The target is a bacterial putative restriction endonuclease domain-containing protein, or possibly one domain of it: MTALGAKTKSTYELLFELPDALRGEIINGQLRASPRPSGPHALASSRLGGDLERPYGRGRGGPGGWWILDEPEIHFVLDEEVLVPDLAGWRRERLPEIPEGHKFTVAPDWVCEVLSPSSKSSDREEKMPIYAHYGVGYLWLVDPKTKTLEAYRLGEGSYATLGIHRDDDVVAVAPFEAVTLHLRDLWR

The starting design is a 90-residue minibinder: MSDLAQALFLLVDGAEEMLDSFDPDEPQFLRVEAGPDGARAALAPTPEDAQPEVGNPKFRIAFDSEDFADKDELQAFIDEVRELAEELAQ

The two are predicted to dock like this:
Amino acid sequence: MTALGAKTKSTYELLFELPDALRGEIINGQLRASPRPSGPHALASSRLGGDLERPYGRGRGGPGGWWILDEPEIHFVLDEEVLVPDLAGWRRERLPEIPEGHKFTVAPDWVCEVLSPSSKSSDREEKMPIYAHYGVGYLWLVDPKTKTLEAYRLGEGSYATLGIHRDDDVVAVAPFEAVTLHLRDLWR
Amino acid sequence: MSDLAQALFLLVDGAEEMLDSFDPDEPQFLRVEAGPDGARAALAPTPEDAQPEVGNPKFRIAFDSEDFADKDELQAFIDEVRELAEELAQ
Repeated sequence: MTALGAKTKSTYELLFELPDALRGEIINGQLRASPRPSGPHALASSRLGGDLERPYGRGRGGPGGWWILDEPEIHFVLDEEVLVPDLAGWRRERLPEIPEGHKFTVAPDWVCEVLSPSSKSSDREEKMPIYAHYGVGYLWLVDPKTKTLEAYRLGEGSYATLGIHRDDDVVAVAPFEAVTLHLRDLWR
Repeated sequence: MSDLAQALFLLVDGAEEMLDSFDPDEPQFLRVEAGPDGARAALAPTPEDAQPEVGNPKFRIAFDSEDFADKDELQAFIDEVRELAEELAQ
């Protein structure tokens, strides 16, 4: 806390000062910003969320047992390491209730980043190690430009590839093996 | 002027340069970094060359021409960011 009459805004407070045209995160203690997502990004995220939430979230046509959320603000360190993946999932026994506020302080069991041109390298080089460090068991990277889905499982401190799927592949991908994904639906 | 306002003005300057040479077949990559050791922007045809390399950066913006469908969308973005940067600088 600063002395009398002087205030220095925290990195988290600066996040709220970003123009609406930018999305922000706090990665390794630094404020990171990029443009809001494109139409292809929104389509892929929406279609994937829809395919997973009904069977794994609500348990209709699948096992349930998860919270599947879009753009949750996840605080791996409260106000200091704040990531906002396009989709994230928690097994319900690890998060019995959705928080009333916007800050999620329990690490998810699964995240999905839908890549954009400006966020692509940050997602791979910076966010993946953070997800690994905080024990996120599964990570998907979806790239609408290359029409790919890369799936990873956390090992001892790093991610191992479960598979790379592309184009019109029809697949079942951990941890959501009860759902058959038609990747064509993510791109059109 | 705050670090955020300074970074946003640099973003506007770089984005205006991007707009002047906007070509959907020739992507451009803009990076802005700011911190106690300075603020810089780098605009380049590849991400590897768009490296402002500010020491001890506390704030980074990544901004690519491919994030926008056309010049009108980029211009609207520039106008919004400039307005906020001017408000923050007051």

The site centers on a target strand running from Gln30 to Pro35, which pairs with the binder's third strand through backbone hydrogen bonds. On one side, the binder's two helices cover the target's Glu17, Pro19, Ala21 and Leu22. On the other, the end of the binder's strand and the loop after it meet a target loop carrying Pro117 and Ser118.

Each design below makes one mutation in the current lead, the best binder so far. All structures and binding outcomes are computer predictions, with nothing measured.

In what direction, if any, would Leu88 to Arg move binding to the target? In neither; predicted binding stays put. Near the end of the binder's second helix, leucine only grazes the target's Glu17. Arginine lies against that residue and hydrogen bonds to its backbone, but the added contact brings no clear benefit, and the starting design remains the current lead.

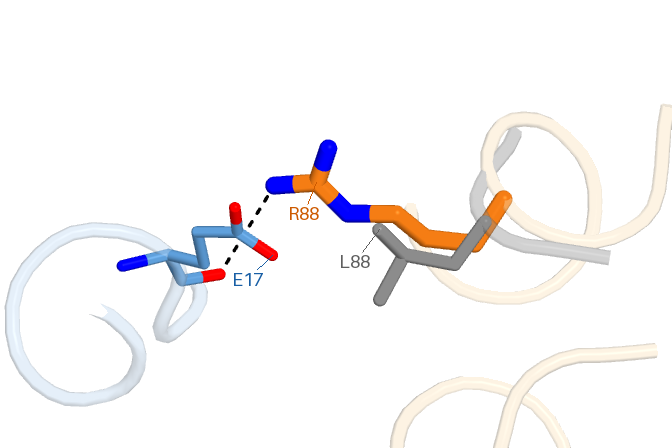
Leu88 to Arg beside the target's Glu17, with the old side chain in gray, the new one in orange and the target in blue. The close-ups each come from a single predicted structure, whose polar contacts are dashed; a bond that most other predictions lack is treated as absent in the text.

Would you expect Asp64 to Lys to destabilize the complex? No, its computed stability stays about the same. At the end of the binder's third strand, both side chains touch the target's Pro117 and Ser118, though lysine loses aspartate's hydrogen bond to the Ser118 backbone. Neither that bond nor the negative charge seems essential.

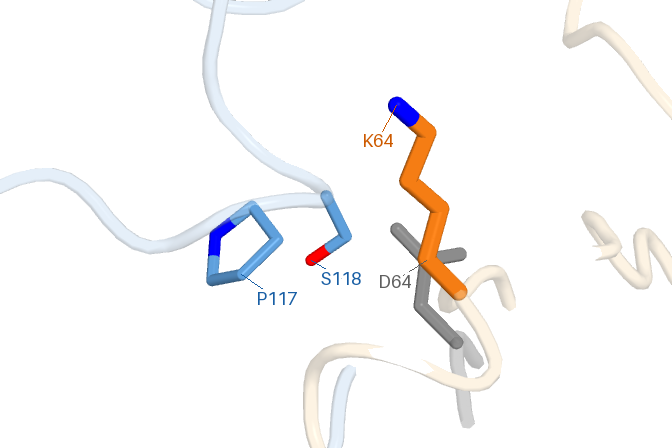
Asp64 to Lys, with the target's Pro117 and Ser118.

Would Leu11 to Ile compromise the binder's hold on the target? Unlikely; the predicted hold hardly changes. This first-helix position only brushes the target's Leu22 with either side chain, so moving the branch closer to the backbone has little contact to disturb.

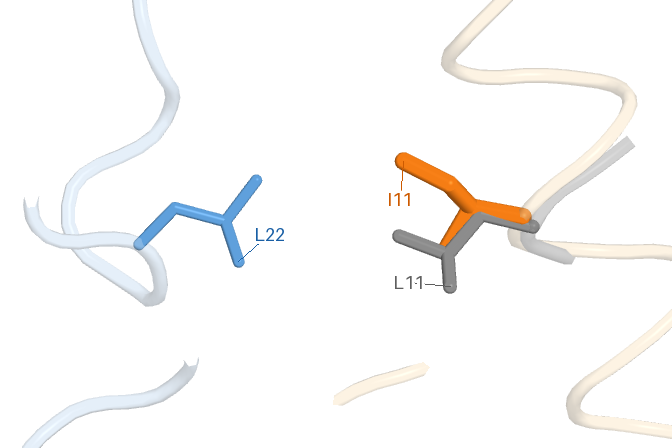
Leu11 to Ile near the target's Leu22.

Which way, if any, would Arg60 to Leu shift binding? It is predicted to stay level. In the binder's third strand, arginine forms a salt bridge with the target's Glu126 but also sits near the target's positively charged Arg32. Leucine removes both the attraction and the repulsion, which may offset each other. It rests against the target's Gln30 and Arg32 and keeps the backbone hydrogen bonds to Leu31 and Ala33.

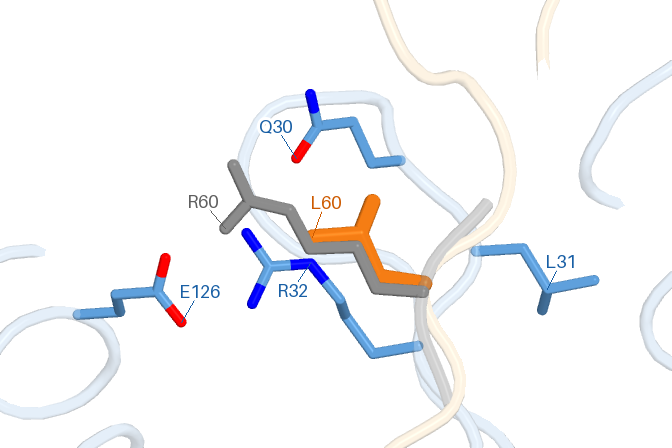
Arg60 to Leu among the target's Gln30, Leu31, Arg32 and Glu126.

Should we expect Leu84 to Val to make the complex less stable? No, it is predicted to be far more stable. Both side chains reach from the binder's second helix to the target's Pro19. With valine in place, however, the binder's Val81 also meets that proline, and its Leu88 settles against the target's Glu17. The shorter side chain may let the helix sit more snugly on the target. This design becomes the current lead, and Val84 carries forward.

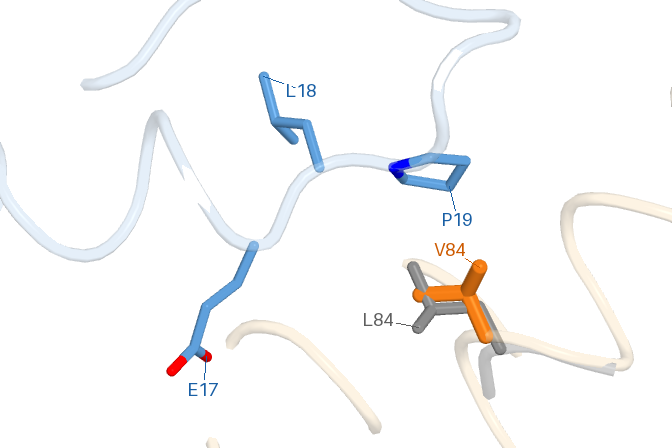
Leu84 to Val beside the target's Glu17, Leu18 and Pro19.

Is Asp67 to Ser likely to loosen the binder's grip? No, the modeled grip is much the same. In the loop after the binder's third strand, aspartate hydrogen bonds to the side chain and backbone of the target's Ser118. Serine gives up those bonds but stays against the target's Pro35. New contacts elsewhere, including one between the binder's Phe29 and the target's Pro117, may compensate.

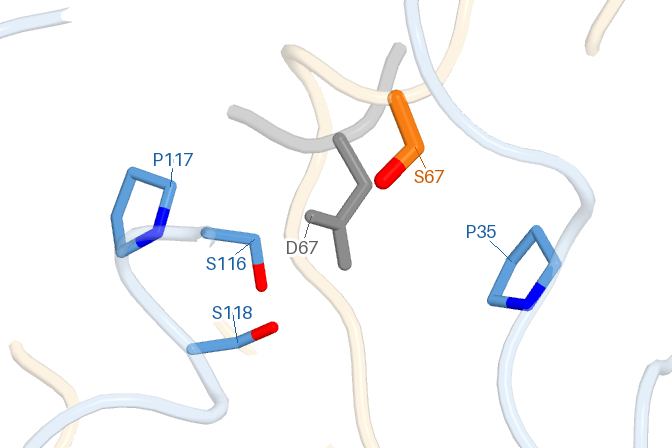
Asp67 to Ser, with the target's Pro35 and Ser116 through Ser118.

Where, if anywhere, would Leu4 to Phe take binding? Nowhere much, by prediction. Leucine in the binder's first helix touches the target's Glu17, and the aromatic ring extends that reach to Leu14 and Leu18. Meanwhile the binder's Leu88 loses its contact with the target's Glu17, so the wider coverage may be a trade.

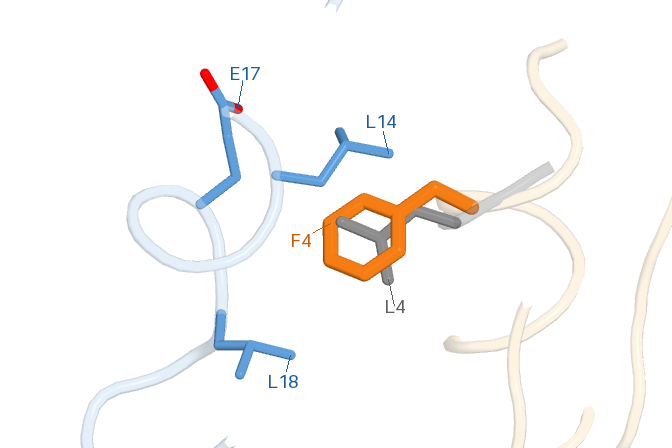
Leu4 to Phe beside the target's Leu14, Glu17 and Leu18.

Would you expect Leu11 to Met to unsettle the complex? No, predicted stability is about unchanged. Methionine is longer and more flexible than leucine, yet it still only skims the target's Leu22. Together with the isoleucine design, this suggests a peripheral position that accepts several hydrophobic shapes.

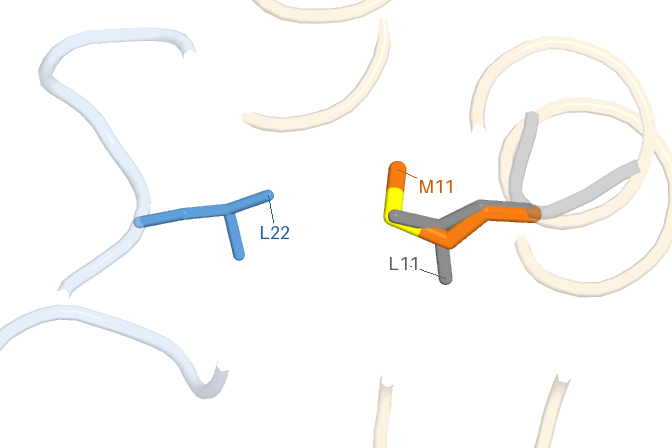
Leu11 to Met near the target's Leu22.

Would Glu80 to Lys compromise the binder's hold? Yes, the predicted hold is weaker. From the binder's second helix, glutamate hydrogen bonds to the backbone of the target's Asp20 and Ala21. Lysine might look like a better neighbor for the negative Asp20, but it forms no salt bridge, loses those bonds and keeps only a contact with Ala21. A carboxylate can accept hydrogen bonds from backbone amides, as lysine cannot, and that probably outweighs the nearby like charge. Glu80 stays.

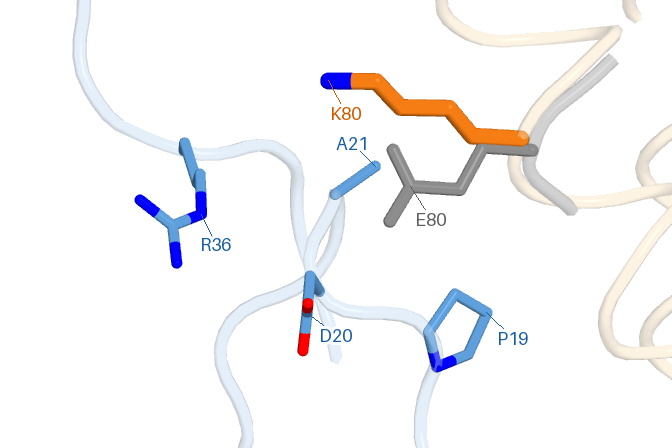
Glu80 to Lys, with the target's Pro19, Asp20, Ala21 and Arg36.

In what direction, if any, would Val81 to Trp move binding? Sharply downward, according to the prediction. Valine in the binder's second helix touches the target's Pro19, and tryptophan reaches Leu22 as well. But the first helix loses ground: the binder's Leu4 parts from the target's Glu17, and its Leu8 from the target's Pro19. The bulky ring probably crowds its neighbors out of position. The current lead keeps Val81.

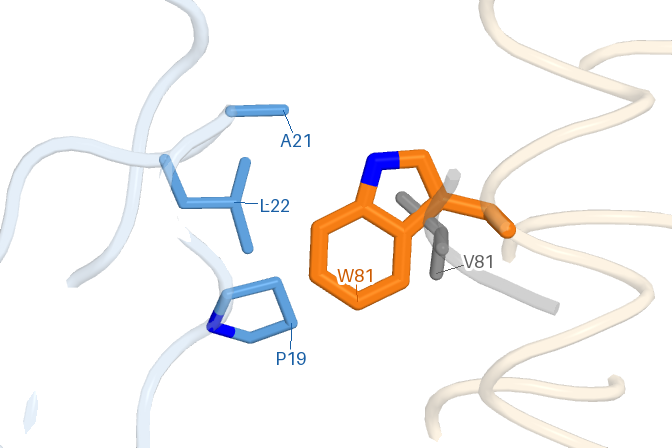
Val81 to Trp beside the target's Pro19, Ala21 and Leu22.

Might Pro57 to Tyr destabilize the complex? Probably not; computed stability holds steady. This loop residue just before the binder's third strand makes a backbone hydrogen bond to the target's Gln30. Tyrosine keeps it and adds side-chain packing and hydrogen bonding with the same glutamine. Losses elsewhere, such as the contact between the binder's Val81 and the target's Pro19, may cancel the gain.

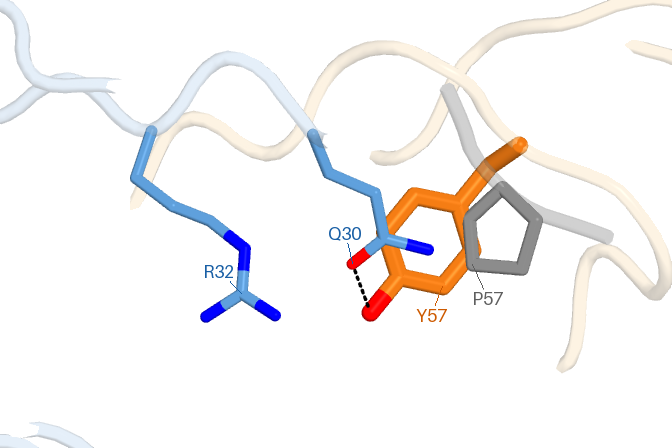
Pro57 to Tyr, with the target's Gln30 and Arg32.

Is Phe59 to Ile likely to weaken the binder's hold? No, the hold is predicted to tighten. In the current lead, this third-strand phenylalanine touches the target's Leu14 and Leu31, while isoleucine touches only Leu31. The salt bridge from the binder's Arg60 to the target's Glu126 reappears, but it also does so in designs that bring no gain, so the contacts do not explain the result. One possibility is that isoleucine, branched at its beta carbon, favors the extended backbone needed for strand pairing. Ile59 joins Val84 in the current lead.

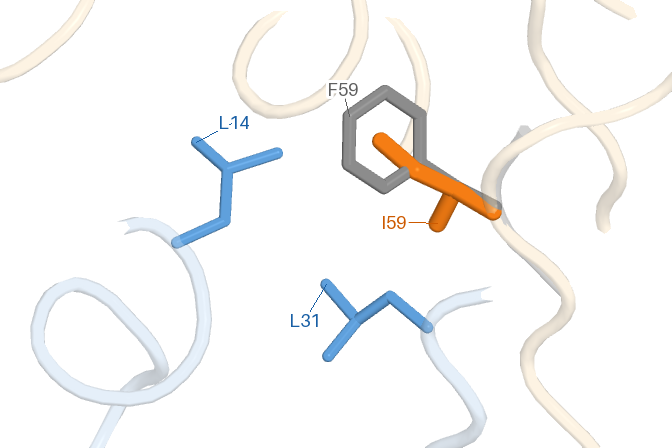
Phe59 to Ile beside the target's Leu14 and Leu31.

Which way, if any, would Ala62 to Asp push binding? Neither way; the prediction is about the same. This third-strand residue engages the target's Ala33 backbone to backbone. Aspartate does that just as alanine does, and its charged side chain picks up no partner on the target.

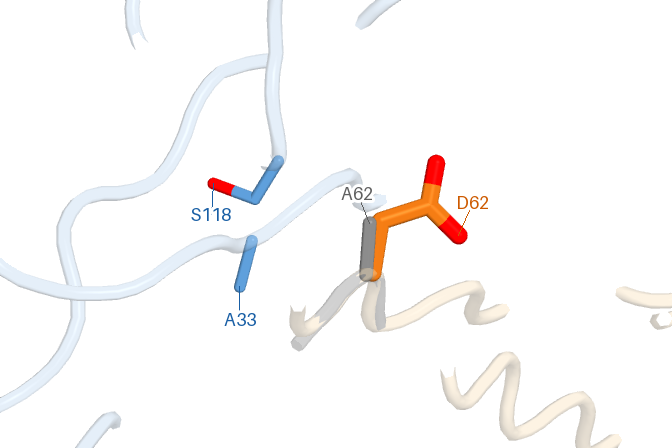
Ala62 to Asp, with the target's Ala33 and Ser118.

Would you expect Asp67 to Leu to destabilize the complex? No, modeled stability stays roughly where it is. Leucine exchanges the hydrogen bonds to the target's Ser118 for contacts with its Pro37 and Ser38, while neighboring binder residues lose some packing. Aspartate, serine and leucine all touch the target's Pro35 and fare alike, which suggests that this loop position can do without its hydrogen bonds.

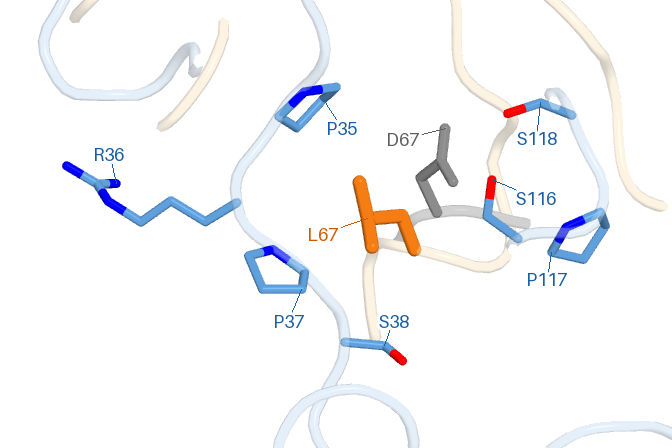
Asp67 to Leu, with the target's Pro35 through Ser38 and Ser116 through Ser118.

Would Ile61 to Met loosen the binder's hold? Unlikely; the computed hold is similar. Isoleucine in the middle of the binder's third strand meets the target's Leu22 and Ala33. Methionine keeps only Ala33, but the binder's Phe63 now reaches the target's Leu22 and Ser34, perhaps making up the difference.

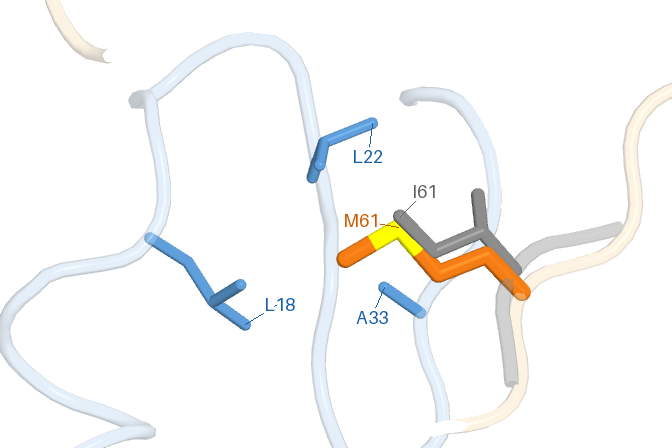
Ile61 to Met among the target's Leu18, Leu22 and Ala33.

How, if at all, would Glu66 to Val move binding? It is expected to stay put. In the binder's loop, glutamate lies against the target's Pro117 and forms a salt bridge with its Lys145. Valine retains only the proline contact. Surface salt bridges often contribute little because water competes for both charges, and that may be the case here.

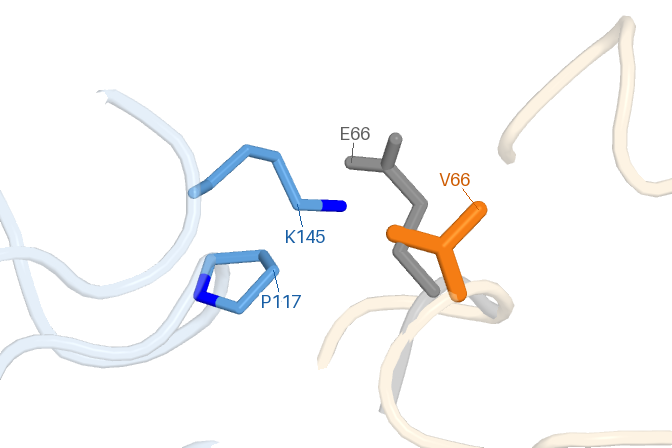
Glu66 to Val, with the target's Pro117 and Lys145.

Should we expect Asp64 to Ser to undermine the complex? No, it is predicted to be about as stable as before. Serine still touches the target's Pro117 but neither contacts Ser118 nor hydrogen bonds to its backbone. As the lysine design also suggests, this end of the binder's strand seems to have no special need for aspartate.

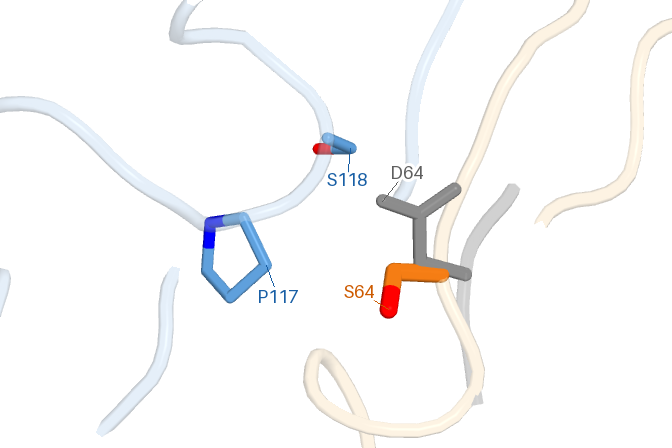
Asp64 to Ser beside the target's Pro117 and Ser118.

Would Phe63 to Val compromise the binder's hold on the target? Unlikely; the predicted hold is firmer. Both side chains sit against the target's Pro35 from the binder's third strand. The binder's Phe29 and Asp67 gain packing against the target's Ser118, though each of those contacts also turns up in designs that do no better. As at position 59, a compact, beta-branched residue may suit the paired strand better than an aromatic ring. Val63 is kept.

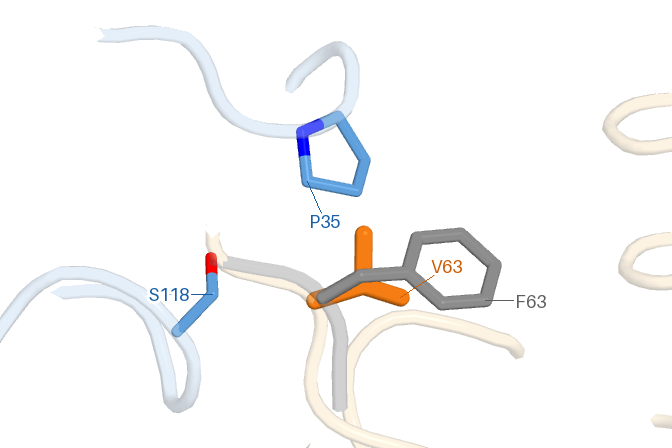
Phe63 to Val, with the target's Pro35 and Ser118.

The best design overall combines Leu84 to Val, Phe59 to Ile and Phe63 to Val. It is predicted to bind far better than the starting design, and its interface is modeled with confidence.

Its sequence is: MSDLAQALFLLVDGAEEMLDSFDPDEPQFLRVEAGPDGARAALAPTPEDAQPEVGNPKIRIAVDSEDFADKDELQAFIDEVREVAEELAQ

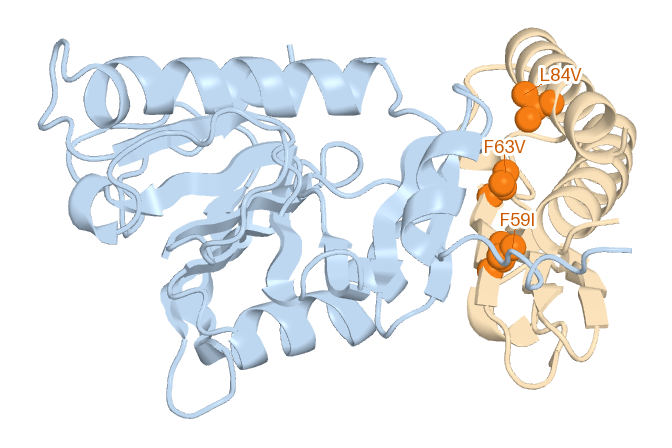
The whole final complex, with the target in pale blue, the binder in pale orange and the side chains that differ from the start as orange spheres.

For this target, the predictions favor a binder strand that pairs with the target's Leu31 and Ala33 through the backbone of binder positions 58, 60 and 62. The alternating side chains do well when compact and hydrophobic: isoleucine at 59 and valine at 63 each outperform phenylalanine, while 61 accepts isoleucine or methionine.

Over the target's loop from Pro19 to Ala21, the predictions favor a helix with small hydrophobic residues, valine at both 81 and 84, and a glutamate at 80 to hydrogen bond with the target's backbone. They argue against a bulky ring at 81 and against replacing that glutamate with lysine to match a nearby charge. Binder positions 4, 11, 57, 64, 66, 67 and 88 tolerate the substitutions tried, and extra contacts there earn no clear reward. The predicted gains come from smaller side chains along the paired strand and against the target's Pro19.